# Redesigning a nanobody against a DUF6894 protein

Our target is a DUF6894 domain-containing protein from Methylobacteriaceae.

Target sequence: MARYFFDIHDGADLRDEVGREIGDPLALRREALRVMTALMAAEAEDSQDSTLVLTVRNETGDGVMTIRLVCQIDDR

Starting nanobody: QLQLVESGGGLVQAGGSMRLSCAASGTETIFLAGWHRQAPGKQRELVAKIGLSSPRYDDSVKGRFTISRDNTKNTVYLQMNSLKVEDTAVYYCAAISLFDPDIEYWGQGTQVTVSS

Predicted complex (target, then binder):
Amino acid sequence: MARYFFDIHDGADLRDEVGREIGDPLALRREALRVMTALMAAEAEDSQDSTLVLTVRNETGDGVMTIRLVCQIDDR
Amino acid sequence: QLQLVESGGGLVQAGGSMRLSCAASGTETIFLAGWHRQAPGKQRELVAKIGLSSPRYDDSVKGRFTISRDNTKNTVYLQMNSLKVEDTAVYYCAAISLFDPDIEYWGQGTQVTVSS
Repeated sequence: MARYFFDIHDGADLRDEVGREIGDPLALRREALRVMTALMAAEAEDSQDSTLVLTVRNETGDGVMTIRLVCQIDDR
Repeated sequence: QLQLVESGGGLVQAGGSMRLSCAASGTETIFLAGWHRQAPGKQRELVAKIGLSSPRYDDSVKGRFTISRDNTKNTVYLQMNSLKVEDTAVYYCAAISLFDPDIEYWGQGTQVTVSS
């Protein structure tokens, strides 16, 4: 088990000061993707173009994963 | 887990101002938050919401209400100016946390009454 911090960026920064305990690398990837897809769904609801970037930090402050999601909605 | 507690509601004269606060307790950071209201006999409606991007407002309050957040206090505010009798409602805070975005948390509501 180790603690990881999920920082979110979309023009402005939201730093995760709490973090969460995650048991292994597969669980870390799964949780990061679950969080990012849910956040994108919530964020993109009111706009046509959205970009969210997640940076996962470990306890020593090192970035161990980055996920970038881009949502572009073209209403015809 | 988030628990949301609204405060700041009450009675105010038309044309007056009032500031609502929504304090989040617990260990999780707010990602997206908003204020909703429900007038007697009407459906609950979105008033304002704020995330990482620019705030968004219902047309009926645009220019009069301002939503803001203080991440150091994990608190969301709604500044209401130029209040009208039509703004009378129970105001609810709602939020999605950073780490549990599938759950939308709601406060208990605070009454705002605007008298002429």

Every structure and binding effect we discuss is computed, not measured.

## Design 1

We begin with F31→L + F99→Q, which ranks far better than the starting nanobody. Position 31 trades target L39 and E43 for helical V35. Q99 gives up packing against target F6 and R20, keeps the backbone hydrogen bond to R20, touches V18 and hydrogen-bonds to D16. An amide plausibly suits this polar spot, though either substitution could drive the gain. This becomes the current lead.

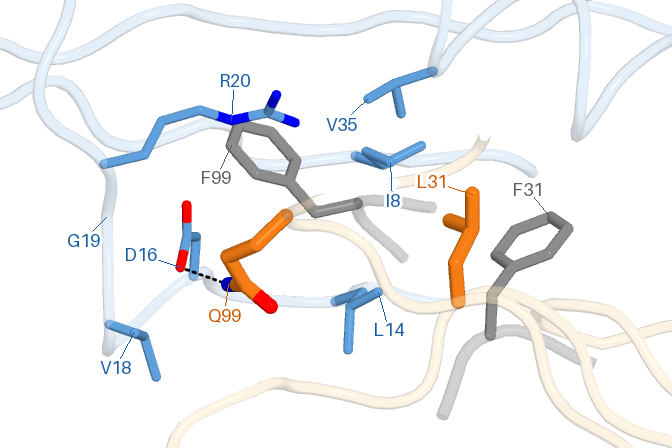
F31→L + F99→Q near target D16, V18 and V35, with old side chains gray, new ones orange and target residues blue. Dashes in these pictures mark polar contacts in a single prediction; the text goes by what most predictions agree on, which may be fewer bonds.

## Design 2

L52→H + S53→Y ranks far worse than the current lead. Histidine adds hydrogen bonds to the target's loop backbone but loses L39, while tyrosine exchanges serine's bond to target D10 for packing on E43. Both rings may be too bulky here.

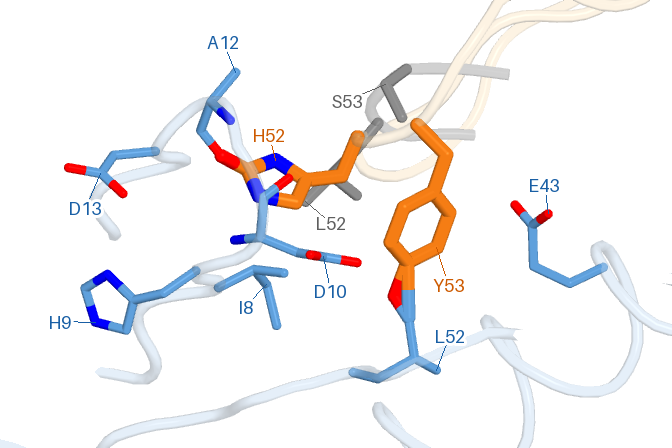
L52→H + S53→Y beside target I8, D10 and E43.

## Design 3

With S53→R + R56→N, the ranking hardly moves, so the lead stays. R53 makes a salt bridge to target D10, while N56 trades one with target E45 for a hydrogen bond to D46. Perhaps these cancel.

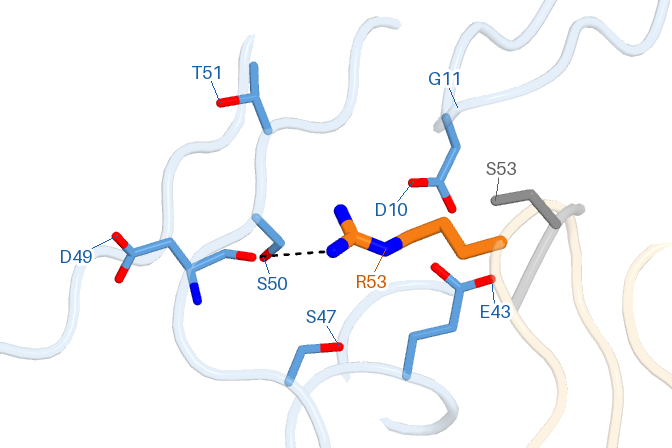
S53→R near target D10 and E43.

## Design 4

L32→Y + R56→K + L98→Y is expected to be a far weaker binder. The leucines had covered target L39, A42, D16 and V35, where tyrosines might not fit. Without a reliable model of this complex, we can only guess.

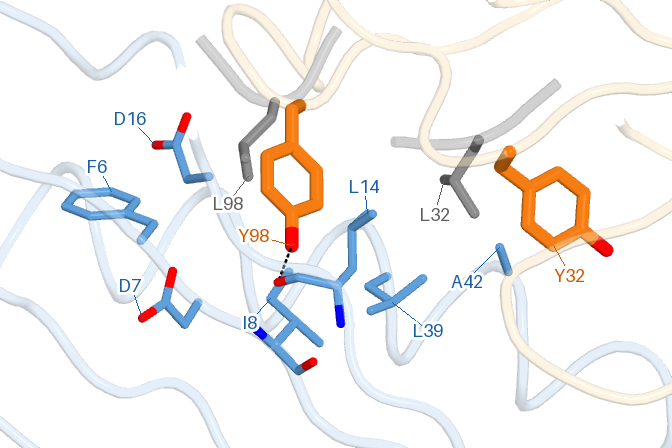
L32→Y + L98→Y near target D16, L39 and A42.

## Design 5

Next, L32→W + S53→V ranks worse. Tryptophan keeps target A42 but loses L39, so extra size buys no extra coverage. Valine touches target G11 and A12 but lacks the hydroxyl that bonded to D10. Either loss could matter.

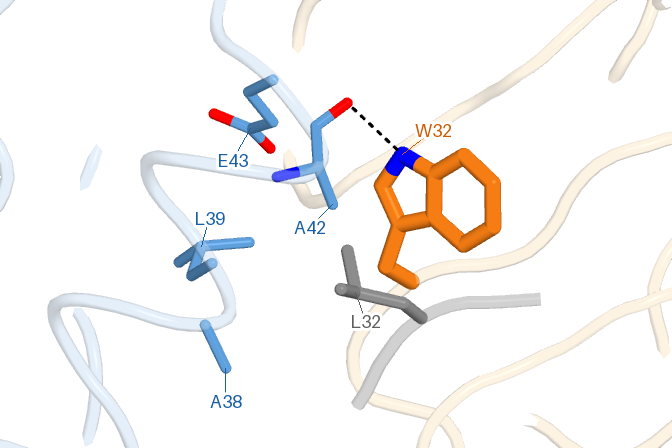
L32→W beside target A38, L39 and A42.

## Design 6

I30→A + L52→R + Q99→T ranks far worse, and the nanobody cannot be placed reliably. I30 only grazed target L14. Likelier causes are putting a charge where leucine met target I8, L14 and L39, or shortening the side chain that reached target D16.

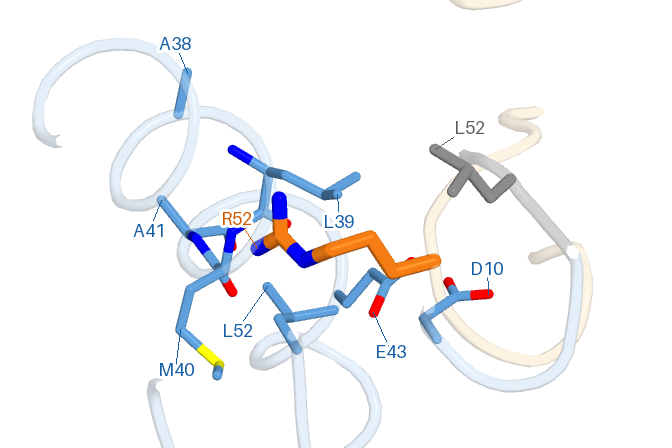
L52→R laid onto the lead's pose, near target D10, L39 and E43.

## Design 7

L32→I + L52→I ranks better and becomes the current lead. I32 adds target A38 to L39 and A42. I52 keeps leucine's packing partners and gains a backbone hydrogen bond to target E43. Moving the branch nearer the backbone preserves hydrophobicity, so the benefit probably comes from shape.

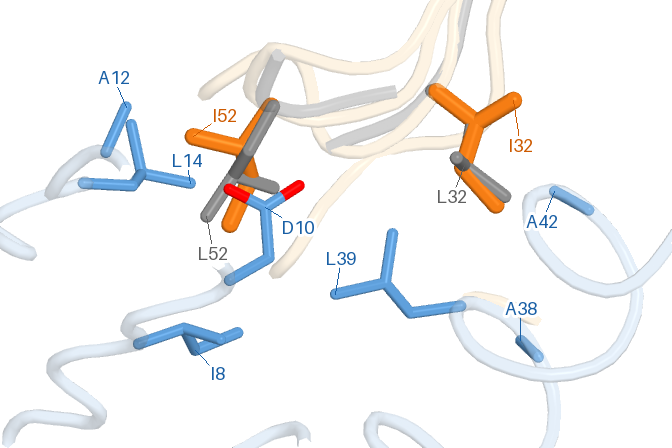
L32→I + L52→I among target I8, L14, A38 and L39.

## Design 8

G51→A + S97→G ranks about level, and we leave it behind. The added methyl meets target E43, while binder I52 loses its backbone bond to that residue. Position 97 has no lasting contact in either form.

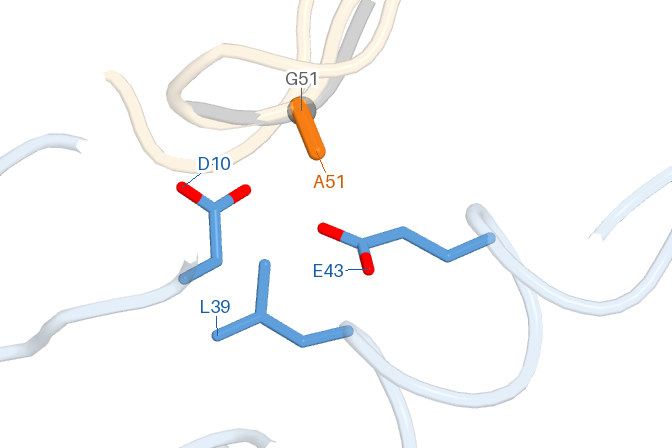
G51→A near target L39 and E43.

## Design 9

For L31→P + S54→K + P101→N, we expect much weaker binding. P31 trades target V35 for L14, K54 leaves target E43 and only brushes D10, and N101 loses target R34. Together, these changes suggest a looser hold on the helix.

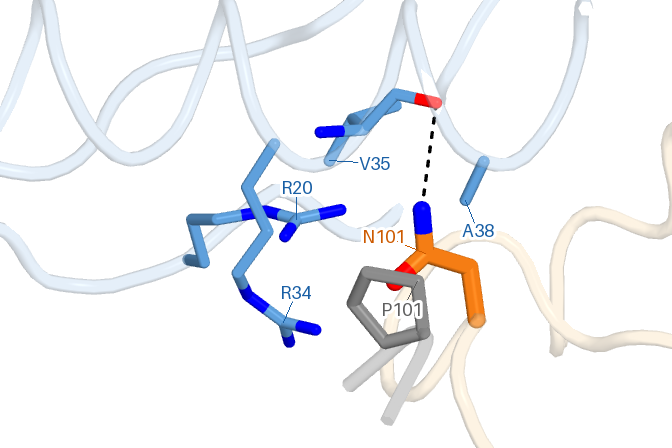
P101→N beside target R34 and V35.

## Design 10

K49→L + R56→Y + P101→L leaves the ranking about the same, and the lead stands. The leucines preserve packing on target A42, R34 and V35. Tyrosine replaces the salt bridge to target E45 with a hydrogen bond, suggesting that positive charge is dispensable here.

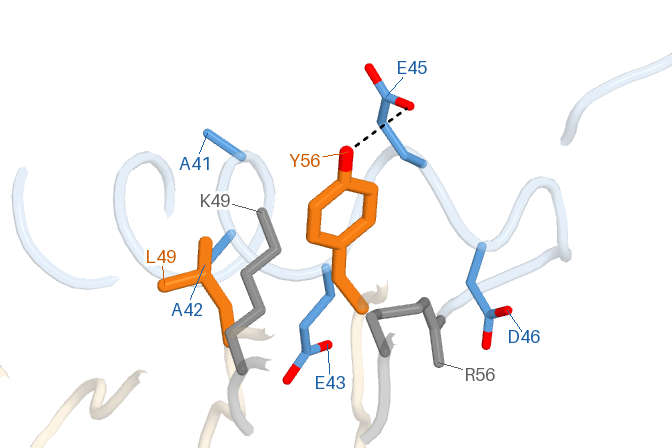
K49→L + R56→Y near target A42 and E45.

## Design 11

L31→W + Q99→E ranks far worse. Tryptophan reaches new partners, including target I8 and L14, but leaves V35, and binder I32 loses target A38 and L39. Glutamate puts a negative charge beside target D16, where glutamine made a hydrogen bond. Crowding and repulsion are both plausible.

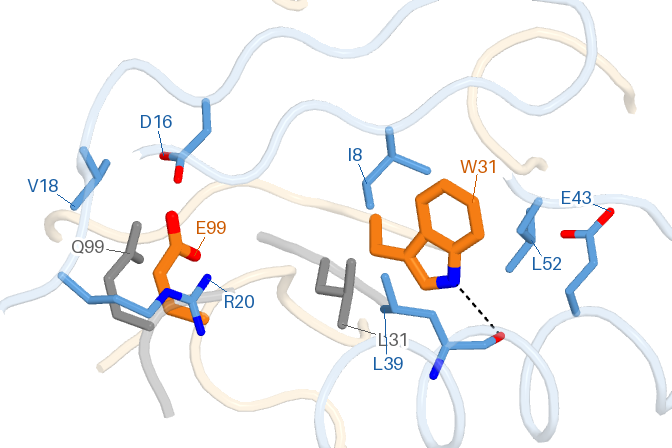
L31→W + Q99→E near target I8, D16 and L39.

## Design 12

G51→A + P101→V makes no clear difference and is not kept. Valine adds target A38 to proline's partners, R34 and V35. Alanine again touches target E43, and again binder I52 loses its bond there. Both substitutions seem tolerated.

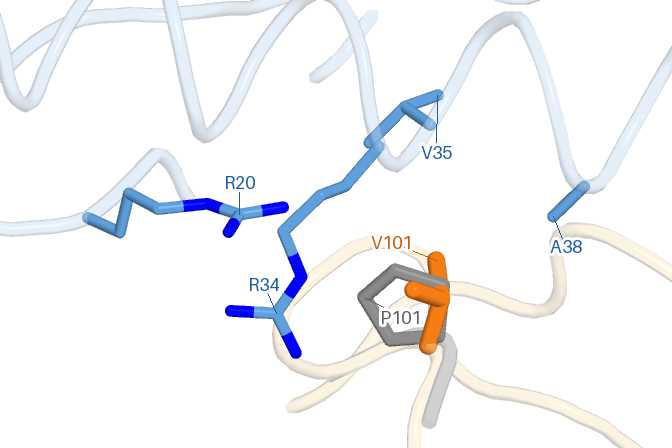
P101→V beside target R34, V35 and A38.

## Design 13

I32→N + R56→K is expected to be a weaker binder. Asparagine loses target A38 and L39, while lysine leaves the salt bridge with target E45 to rest against D46. Since designs 3 and 10 tolerate losing that bridge, suspicion falls on the polar residue at 32.

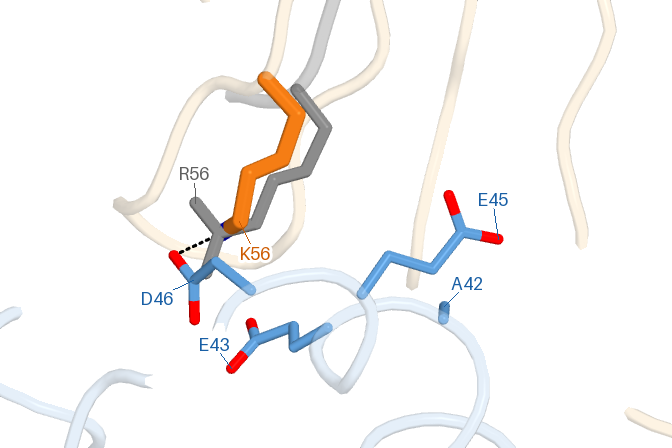
R56→K near target E45 and D46.

## Design 14

Now I30→G + G51→D ranks far worse. Position 30 still only grazes target L14, but aspartate sits close to target E43 and D46. The nanobody shifts, and its L31 and I32 lose helix contacts. Repulsion between like charges is the likely cause.

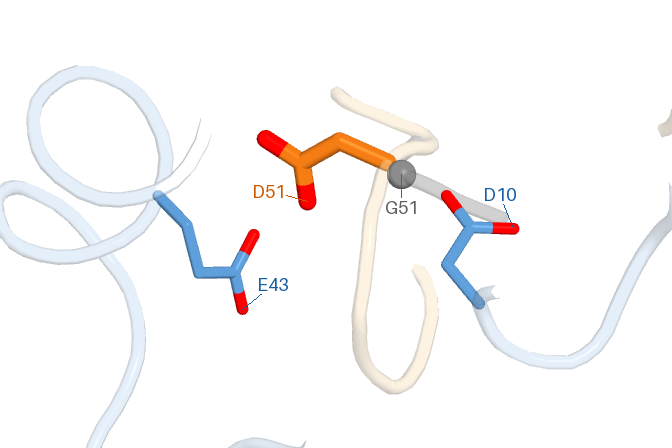
G51→D near target D10 and E43, with the old binder laid onto the new pose.

## Design 15

S54→N + P101→V + I103→P is expected to be a stronger binder, and all three carry into the current lead. Where serine simply rested against target E43, asparagine hydrogen-bonds to both D10 and E43, linking loop and helix. V101 keeps target R34 and V35, and position 103 still has no steady contact. The amide is the most visible explanation, though no design isolates it.

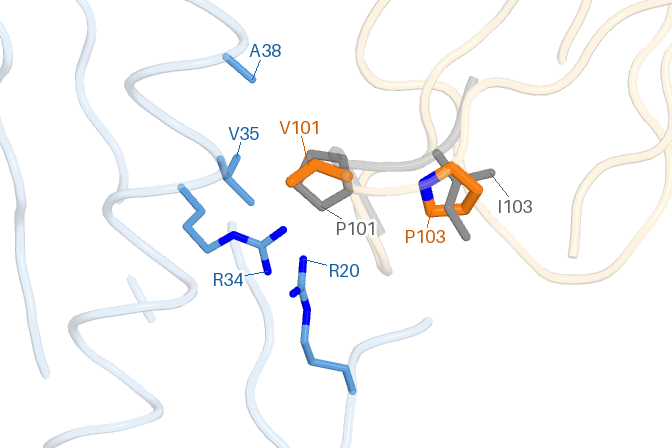
P101→V + I103→P, with target R34, V35 and A38.

## Design 16

N54→L + R56→T + V101→F ranks worse. Leucine still touches target E43 but cannot make asparagine's hydrogen bonds, which may explain the drop. T56 bonds to the target backbone at A42 instead of A44, and F101 adds target A38, evidently without making up the difference.

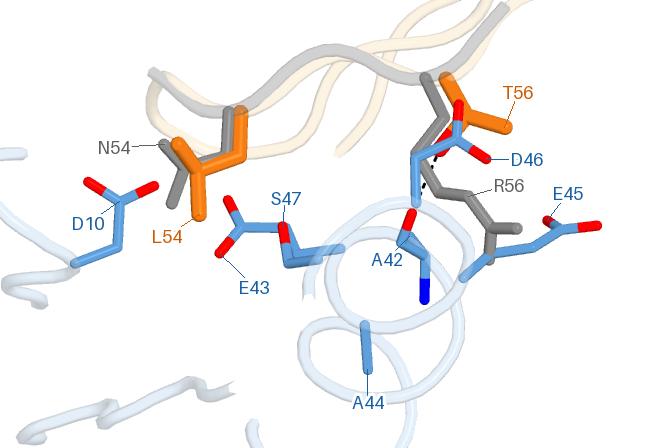
N54→L + R56→T near target D10, E43 and E45.

## Design 17

With L31→V + I32→V + L98→I, the design ranks far worse. V31 loses target V35, V32 loses target A38, and I98 turns from target V35 toward F6 and I8. Binder D102 also loses its salt bridge to target R34. Hydrophobicity alone seems insufficient without the reach to cover the helix.

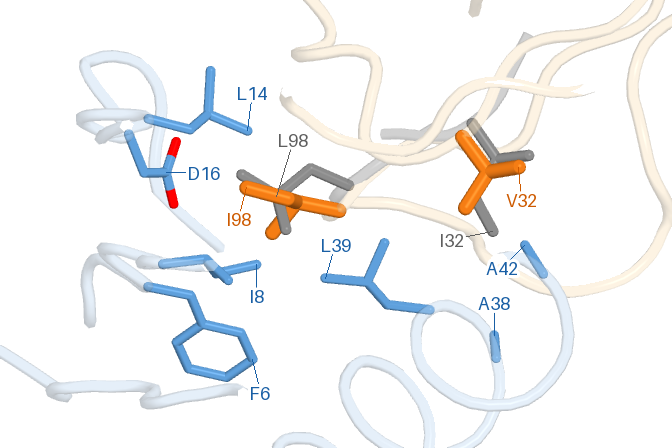
I32→V + L98→I among target F6, I8, A38 and L39.

## Design 18

I52→L + N54→S + Q99→L gives what is expected to be a weaker binder. L52 loses target A12 and its backbone bond to D10, S54 loses the bonds to target D10 and E43, and L99 loses target D16 and V18. The thinner hydrogen-bond network probably contributes.

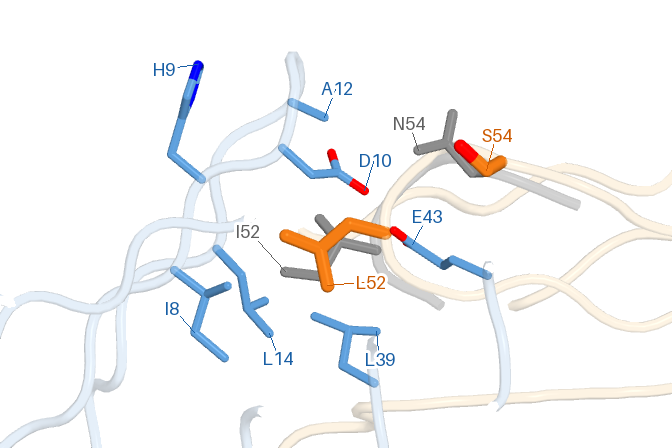
I52→L + N54→S near target D10, A12 and E43.

## What this target wants

Design 15 is best overall and ranks far better than the start, with a confidently predicted interface. It carries F31→L + L32→I + L52→I + S54→N + F99→Q + P101→V + I103→P.

Final nanobody: QLQLVESGGGLVQAGGSMRLSCAASGTETILIAGWHRQAPGKQRELVAKIGISNPRYDDSVKGRFTISRDNTKNTVYLQMNSLKVEDTAVYYCAAISLQDVDPEYWGQGTQVTVSS

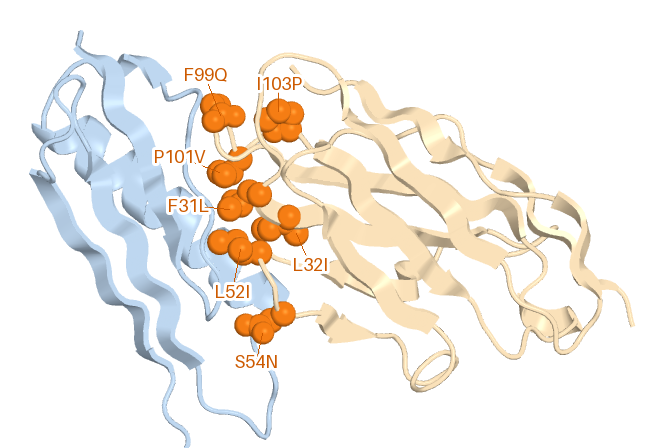
The final complex, with the target pale blue, the binder pale orange and substituted side chains as orange spheres.

The predictions favor medium-sized aliphatic side chains at the center. Binder L31, I32 and L98 cover the target helix from V35 to A42, while binder I52 spans target I8, L14 and L39. Around them, neutral hydrogen-bond donors suit the acids: binder S53 and N54 meet target D10, N54 also meets target E43, and Q99 meets target D16. Binder D102 pairs with target R34, and positions 49, 56 and 101 allow some variety.

Because substitutions come in groups, our cautions are inferences. The predictions favor keeping acids away from binder positions 51 and 99, avoiding bulky rings or polar side chains in the aliphatic center, and leaving 31 and 32 long enough to reach the helix.